User: The target is a SatD family protein (SatD) from Sulfitobacter.

Target sequence: METWAIFTGDIVNSSAMSRGELSAAFDRLAEAAEIIAAWQDAPTRLTRFRGDGWQLSVRPTLTFRAAMVLRATVRRGAKTADTRIAIGIGPASLTGSDLADADGEALVASGHALDAMPRDRRLIAPNAPLALQCALPLADRLATGWTMRQAEVAYYMLAPDRPAQAALADSLGLTQQSVQGHVTAAGLDEVFEVCSLLESEEKLE

Starting nanobody sequence: QLQLVESGGGLVQAGGSMRLSCAASRNIKDYTVGWHRQAPGKQRELVAKIIGIYGFYADSVKGRFTISRDNTKNTVYLQMNSLKVEDTAVYYCAARIFMSDEEYWGQGTQVTVSS

Predicted starting complex, target first:
Amino acid sequence: METWAIFTGDIVNSSAMSRGELSAAFDRLAEAAEIIAAWQDAPTRLTRFRGDGWQLSVRPTLTFRAAMVLRATVRRGAKTADTRIAIGIGPASLTGSDLADADGEALVASGHALDAMPRDRRLIAPNAPLALQCALPLADRLATGWTMRQAEVAYYMLAPDRPAQAALADSLGLTQQSVQGHVTAAGLDEVFEVCSLLESEEKLE
Amino acid sequence: QLQLVESGGGLVQAGGSMRLSCAASRNIKDYTVGWHRQAPGKQRELVAKIIGIYGFYADSVKGRFTISRDNTKNTVYLQMNSLKVEDTAVYYCAARIFMSDEEYWGQGTQVTVSS
Repeated sequence: METWAIFTGDIVNSSAMSRGELSAAFDRLAEAAEIIAAWQDAPTRLTRFRGDGWQLSVRPTLTFRAAMVLRATVRRGAKTADTRIAIGIGPASLTGSDLADADGEALVASGHALDAMPRDRRLIAPNAPLALQCALPLADRLATGWTMRQAEVAYYMLAPDRPAQAALADSLGLTQQSVQGHVTAAGLDEVFEVCSLLESEEKLE
Repeated sequence: QLQLVESGGGLVQAGGSMRLSCAASRNIKDYTVGWHRQAPGKQRELVAKIIGIYGFYADSVKGRFTISRDNTKNTVYLQMNSLKVEDTAVYYCAARIFMSDEEYWGQGTQVTVSS
């Protein structure tokens, strides 16, 4: 049984959203899931349930980057948009095109973590390696503070093959200086450093 | 039903450049769009795909080919630079709605690179 990071989340304040707003948030999640699948060379099996609930699977080495991208893609959609994400890392049996019939410790852990998530948190991974557990509280606070524009810049700049800022600026109708300003204000250089450290990590004692 | 029409193919000398276009019959914002190619006697292979603004490339074309899109024209482009004889193939545009297994394909356009 292979080790996976199972992300279990729900949309913040989904009951106050129109059907159209909720659908748009899930469209953004679907795009992000496609991008993560391409990065990890494996399907994410993005699964929607209970109206605003969702799950997907991520290779453990990409856990932090994927978490930040998923926060970013929801937060870029509207000023109050966000998602909670609880992460379980462990053995999982992933057999279908989605996670409806998936089984394993990672699924149990992610579901329990979401149920137990403190009200003031939106990103947790209680059974993750210590390095990830140390990074997430600070990253959570950072992502919660992003403006829509910062989240949009974060969403694109979190690619492992990070686009040049000039190219991203052209795509977004911004100047390169504006993109750099958003990178700085969103704390993305620090996020990139954490991604690099966690993704080059292969020792686990 | 989504329809895809490729254009821009033809004959080009090695070292030259060419741009392929894939025009879609409707908005493709929520589609993964890719270019595939099939050389005579070979299996069809993915060359490049675009998800949102993110381009992904086969190793054989990385650095030489660029995929892009213009959502106002419902069109995806493949800019091919530094063409090699090995790039000779029929190039197909394909599109798939995010998280779906159903793909839509164009008719293909021939690219021939002469030495």

Expert: All structures and outcomes discussed here come from computation, not from experiment.

User: What does T32->V do in the binder's CDR1?

Expert: With T32->V, the design is predicted to bind more tightly, and it becomes the current lead. Threonine forms a hydrogen bond with the target's E34, whereas valine rests against that same residue. The two side chains are similar in size, so nonpolar contact with the glutamate's carbon chain may suit this spot better than a hydroxyl does.

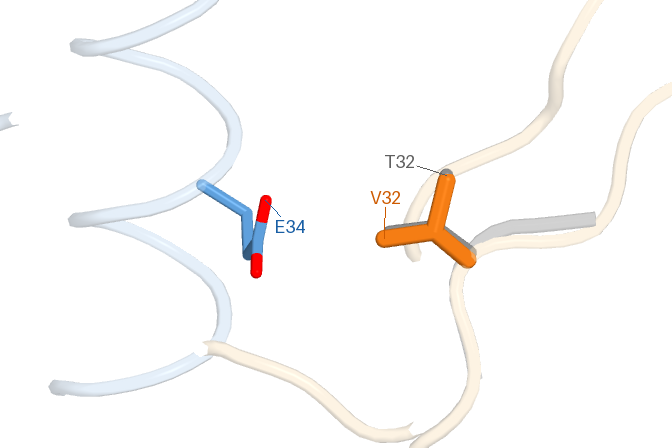
T32->V beside target E34, with the old side chain in gray, the new one in orange and the target in blue. Only one of the repeated predictions is pictured each time, with dashes for its possible hydrogen bonds; the discussion ignores those that don't recur across predictions.

User: Keeping V32, what about R96->I in CDR3?

Expert: Predicted affinity falls sharply, so R96 stays. The arginine makes a salt bridge with target E34, and with isoleucine the binder has no reliable placement on the target. A short, uncharged side chain cannot replace that charge pairing, which probably accounts for the loss.

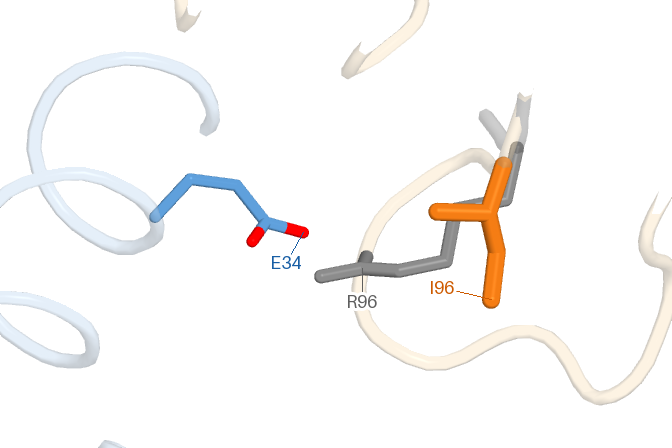
R96->I laid onto the earlier design's pose, with target E34.

User: And F98->R, in the same loop?

Expert: This edit brings a large predicted loss and is dropped. In the current lead, F98 lies against A30, E31 and E34 on a target helix, while the arginine design cannot be placed with confidence. A positive charge might seem a match for those glutamates, but it apparently cannot stand in for the broad face of the ring.

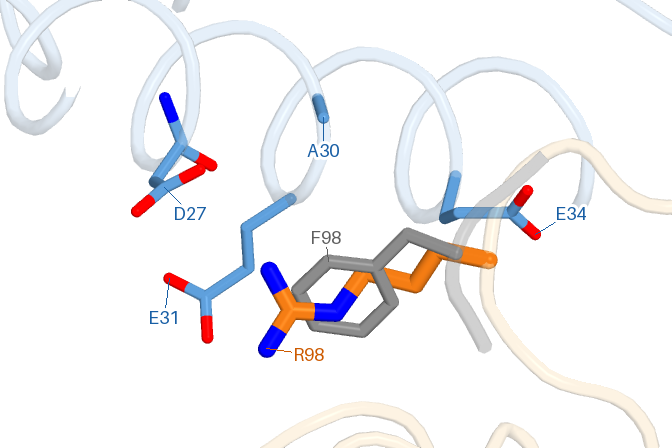
F98->R with target D27, A30, E31 and E34.

User: How does I53->W in CDR2 fare?

Expert: The design is predicted to bind more weakly than the current lead, which keeps I53. Isoleucine sits against the target's Y156. Tryptophan is also hydrophobic but may be too bulky for the space, although its own contacts are unknown because the modelled complex is uncertain.

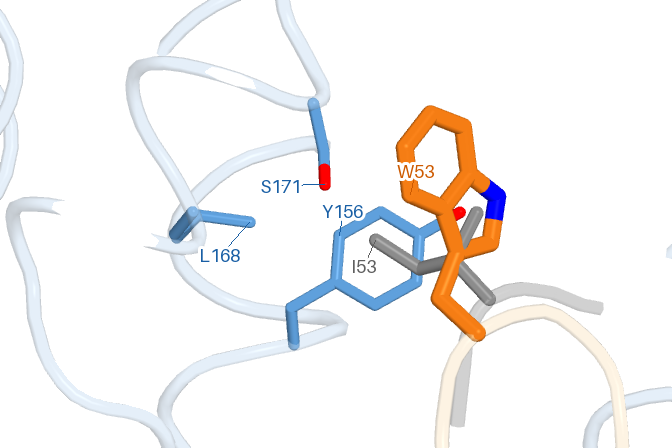
I53->W with target Y156, L168 and S171.

User: What happens next door, with G52->I?

Expert: The modelled interaction gets much weaker, and glycine is retained. G52 only grazes target E31, yet the isoleucine design has no dependable binding position. That slight contact does not explain the result. The loop may need a backbone shape that glycine allows, or there may be no room for a branched side chain.

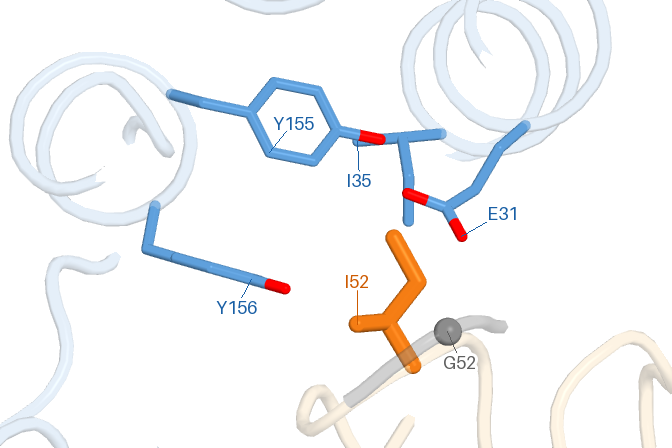
G52->I with target E31, I35, Y155 and Y156.

User: Back in CDR3, what does F98->V give?

Expert: It gives a large predicted loss, so F98 remains. The ring's contacts with target A30, E31 and E34 give way to an uncertain arrangement. Since both charged arginine and small, nonpolar valine fare poorly, the size and flat shape of phenylalanine seem to matter, beyond its being hydrophobic.

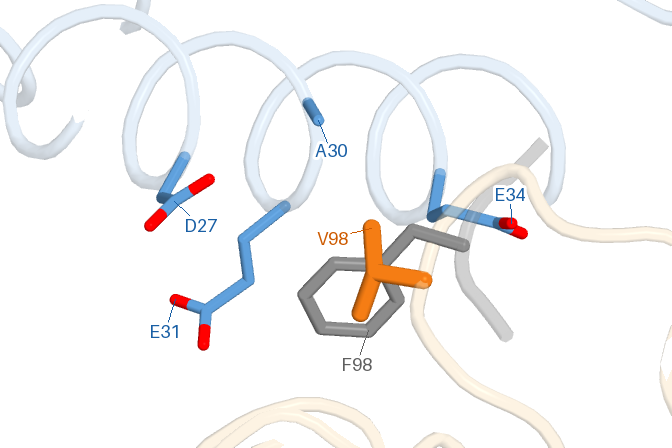
F98->V with target D27, A30, E31 and E34.

User: Suppose V32->K and M99->K are made together?

Expert: The pair is predicted to bind far more weakly, and neither edit is kept. In the current lead, V32 touches target E34, while M99 lies against target E34 and L46 and makes a backbone hydrogen bond to E34. With two lysines, no convincing complex emerges. Burying charges where nonpolar groups sat could be costly, but the loss cannot be assigned to either edit alone.

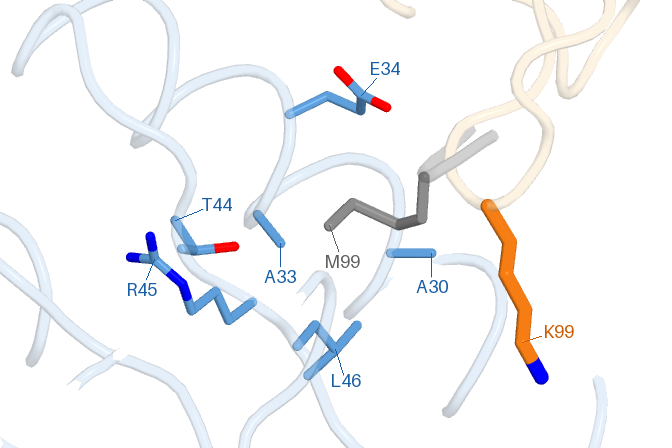
M99->K laid onto the earlier design's pose, with target A30, A33, E34, T44, R45 and L46.

User: What about V32->Y combined with I51->R?

Expert: Predicted affinity falls steeply, leaving the current lead unchanged. The binder's V32 and I51 both rest against target E34, and I51 also meets target I35. After the edits, the binder's position is unresolved. Two larger side chains might crowd this stretch of helix, though this design alone does not separate their effects.

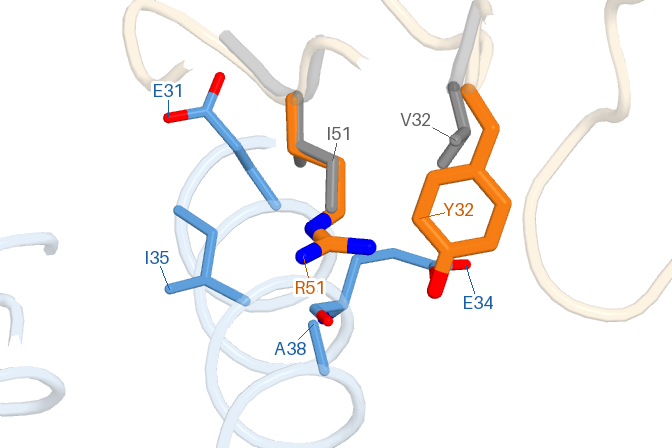
I51->R and V32->Y laid onto the earlier design's pose, with target E31, E34, I35 and A38.

User: How does Y54->K in CDR2 turn out?

Expert: The result is a large predicted loss, and the edit is set aside. Y54 contacts target I35, Y155, Y156 and A159, and forms hydrogen bonds with the backbone of Y155 and Y156. The lysine design yields no trustworthy contacts to compare. This patch of the target is largely nonpolar, so it may be a poor place for a charged group.

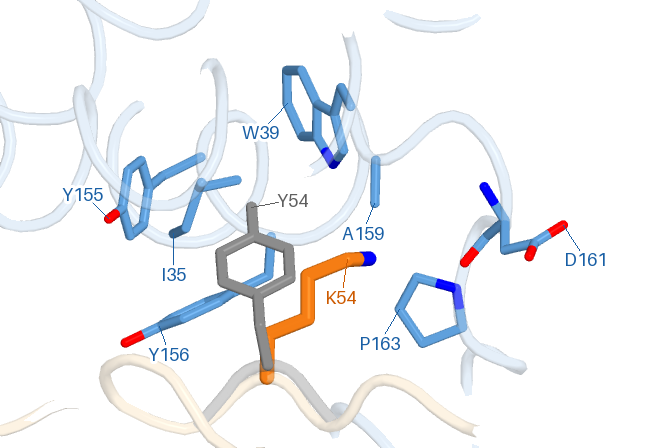
Y54->K laid onto the earlier design's pose, with target I35, W39, Y155, Y156, A159, D161 and P163.

User: What does V32->G do?

Expert: It makes the modelled interaction much weaker, so valine stays. Glycine removes the side chain that meets target E34, and the binder no longer settles in a well-defined position. Lost packing and a more flexible CDR1 are both plausible causes.

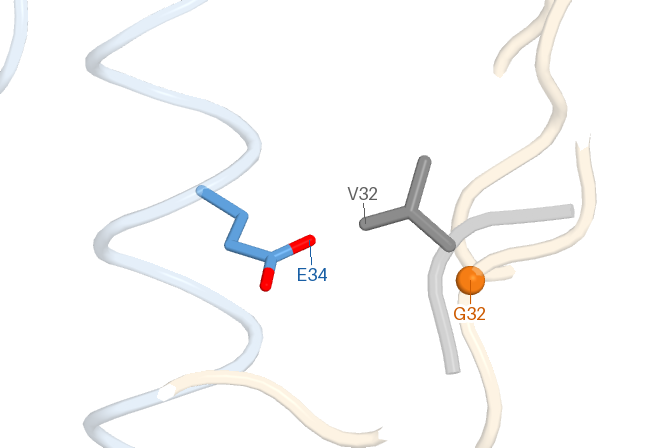
V32->G with target E34.

User: And I51->R on its own?

Expert: This design is predicted to bind far more weakly and is not carried forward. Isoleucine fits against target E34 and I35, whereas arginine leaves the complex in doubt. A compact hydrophobic group appears to suit the site better than a long, charged one, even beside a glutamate. This edit could be enough to explain the earlier paired loss, so the effect of V32->Y remains unknown.

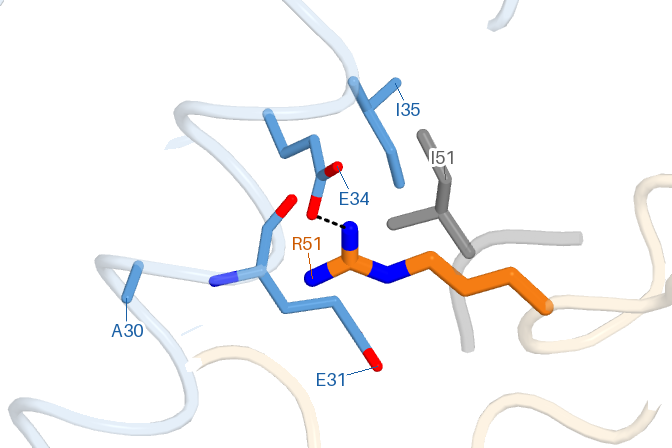
I51->R with target A30, E31, E34 and I35.

User: What comes of Y54->A?

Expert: Predicted affinity rises greatly, and this design becomes the current lead, carrying V32 and A54. Alanine gives up the tyrosine's contacts with target Y155, Y156 and A159, including the hydrogen bonds to the backbone, and only brushes target I35. The contacts alone do not explain the gain. Perhaps the bulky ring hinders the seating of the rest of the loop, and alanine relieves this without bringing the length and charge of lysine.

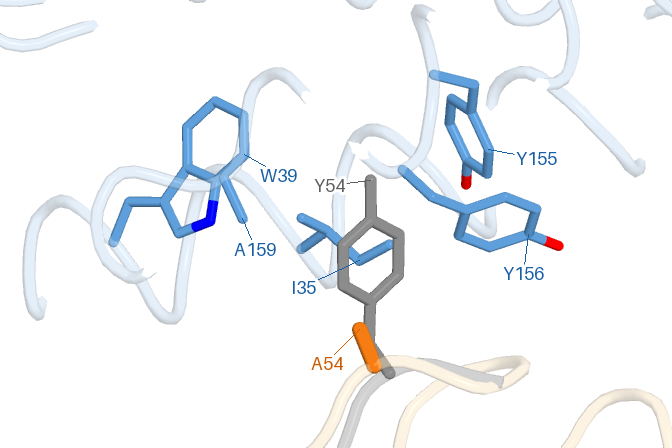
Y54->A with target I35, W39, Y155, Y156 and A159.

User: Building on that design, what about K49->N in CDR2?

Expert: The modelled interaction gets weaker, so K49 is kept. Lysine makes only glancing contact with target A38, and asparagine has no consistent contact with the target. So little changes at the interface that the cause is unclear, though lysine might help support the loop.

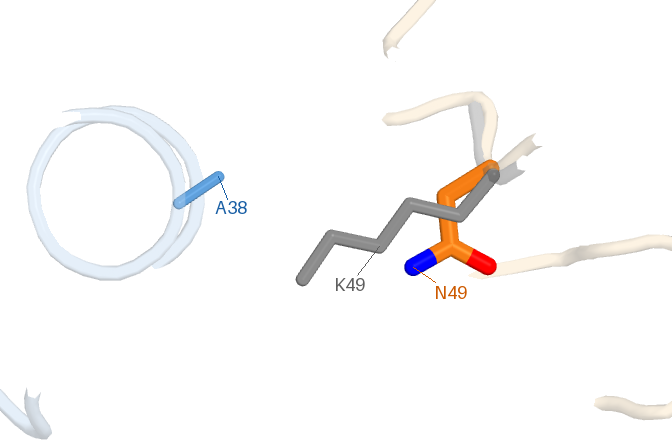
K49->N with target A38.

User: How does M99->P in CDR3 compare with the current lead?

Expert: It shows a large predicted loss, and methionine stays. M99 uses its side chain to meet target E34 and L46, and also has a backbone hydrogen bond to E34. No reliable bound structure is found with proline. It lacks a backbone NH, restricts the loop's shape and has a shorter reach, so it could disrupt both kinds of contact.

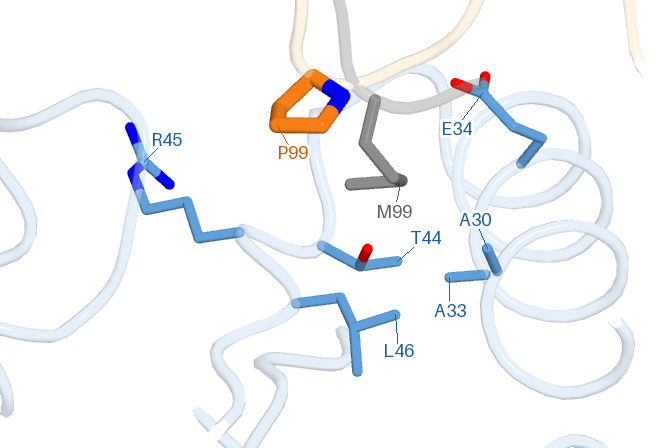
M99->P laid onto the earlier design's pose, with target A30, A33, E34, T44, R45 and L46.

User: What do D30->K in CDR1 and I97->E in CDR3 do together?

Expert: The design is predicted to bind more tightly, and both edits enter the current lead. The binder's D30 sits close to target D27, putting two negative charges together, whereas K30 lies against D27 and forms a salt bridge with it. Binder position 97 only skims target E34, as either isoleucine or glutamate. Turning repulsion into attraction is a plausible explanation, but neither edit is made alone, so the gain belongs to the pair.

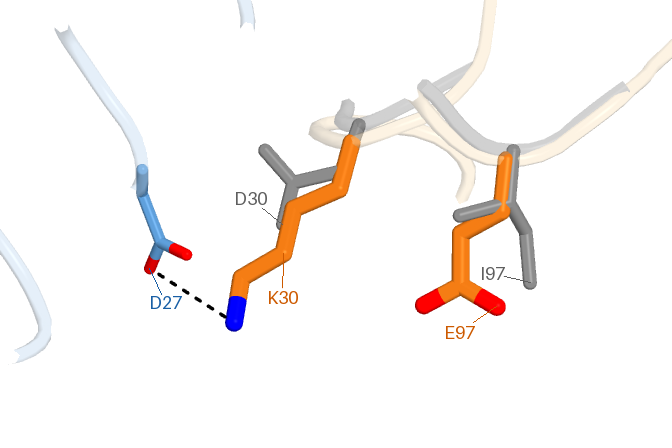
D30->K and I97->E with target D27.

User: Which design ranks highest overall?

Expert: It is the one carrying D30->K, T32->V, Y54->A and I97->E. It is predicted to bind far more tightly than the starting nanobody, and its interface is modelled with confidence.

Its sequence is: QLQLVESGGGLVQAGGSMRLSCAASRNIKKYVVGWHRQAPGKQRELVAKIIGIAGFYADSVKGRFTISRDNTKNTVYLQMNSLKVEDTAVYYCAAREFMSDEEYWGQGTQVTVSS

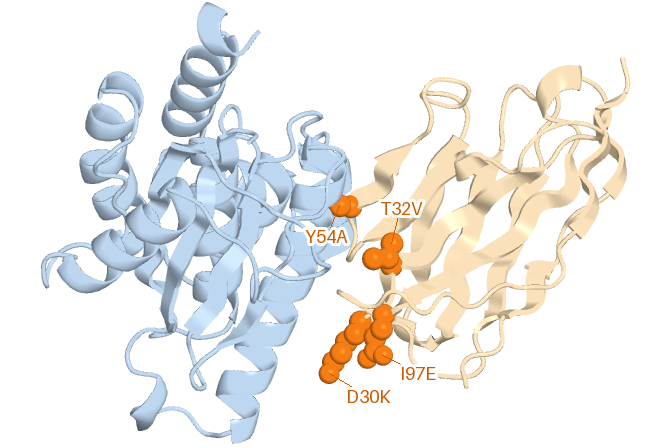
The whole final complex, with the target in pale blue, the binder in pale orange and the side chains that differ from the start as orange spheres.

User: What does this target want from a binder?

Expert: The predictions favor a mostly nonpolar surface fitted around the target helix bearing E34, with the binder's R96 supplying a salt bridge to that glutamate. Around it, they favor compact hydrophobic side chains at binder V32 and I51, an aromatic ring at F98, and a flexible, nonpolar M99 that keeps its backbone hydrogen bond and reaches target A33 and L46.

In CDR2, the preferred residues are glycine at 52, a small alanine at 54, lysine at 49 and a medium-sized hydrophobic I53, which meets target Y156 and L172. The binder's F56 covers target I35, A38 and W39, although no edit tests it. Lysine at binder position 30, facing target D27, is favored in combination with E97.

The predictions argue against extra bulk at binder positions 52 and 53, glycine at 32, a small side chain at 98, proline at 99 and loss of the charge at 96. They also discourage swapping packing residues for lysine or arginine merely because the target is acidic nearby. Positive charge is favored most clearly where it has a specific partner, as with target D27 and E34.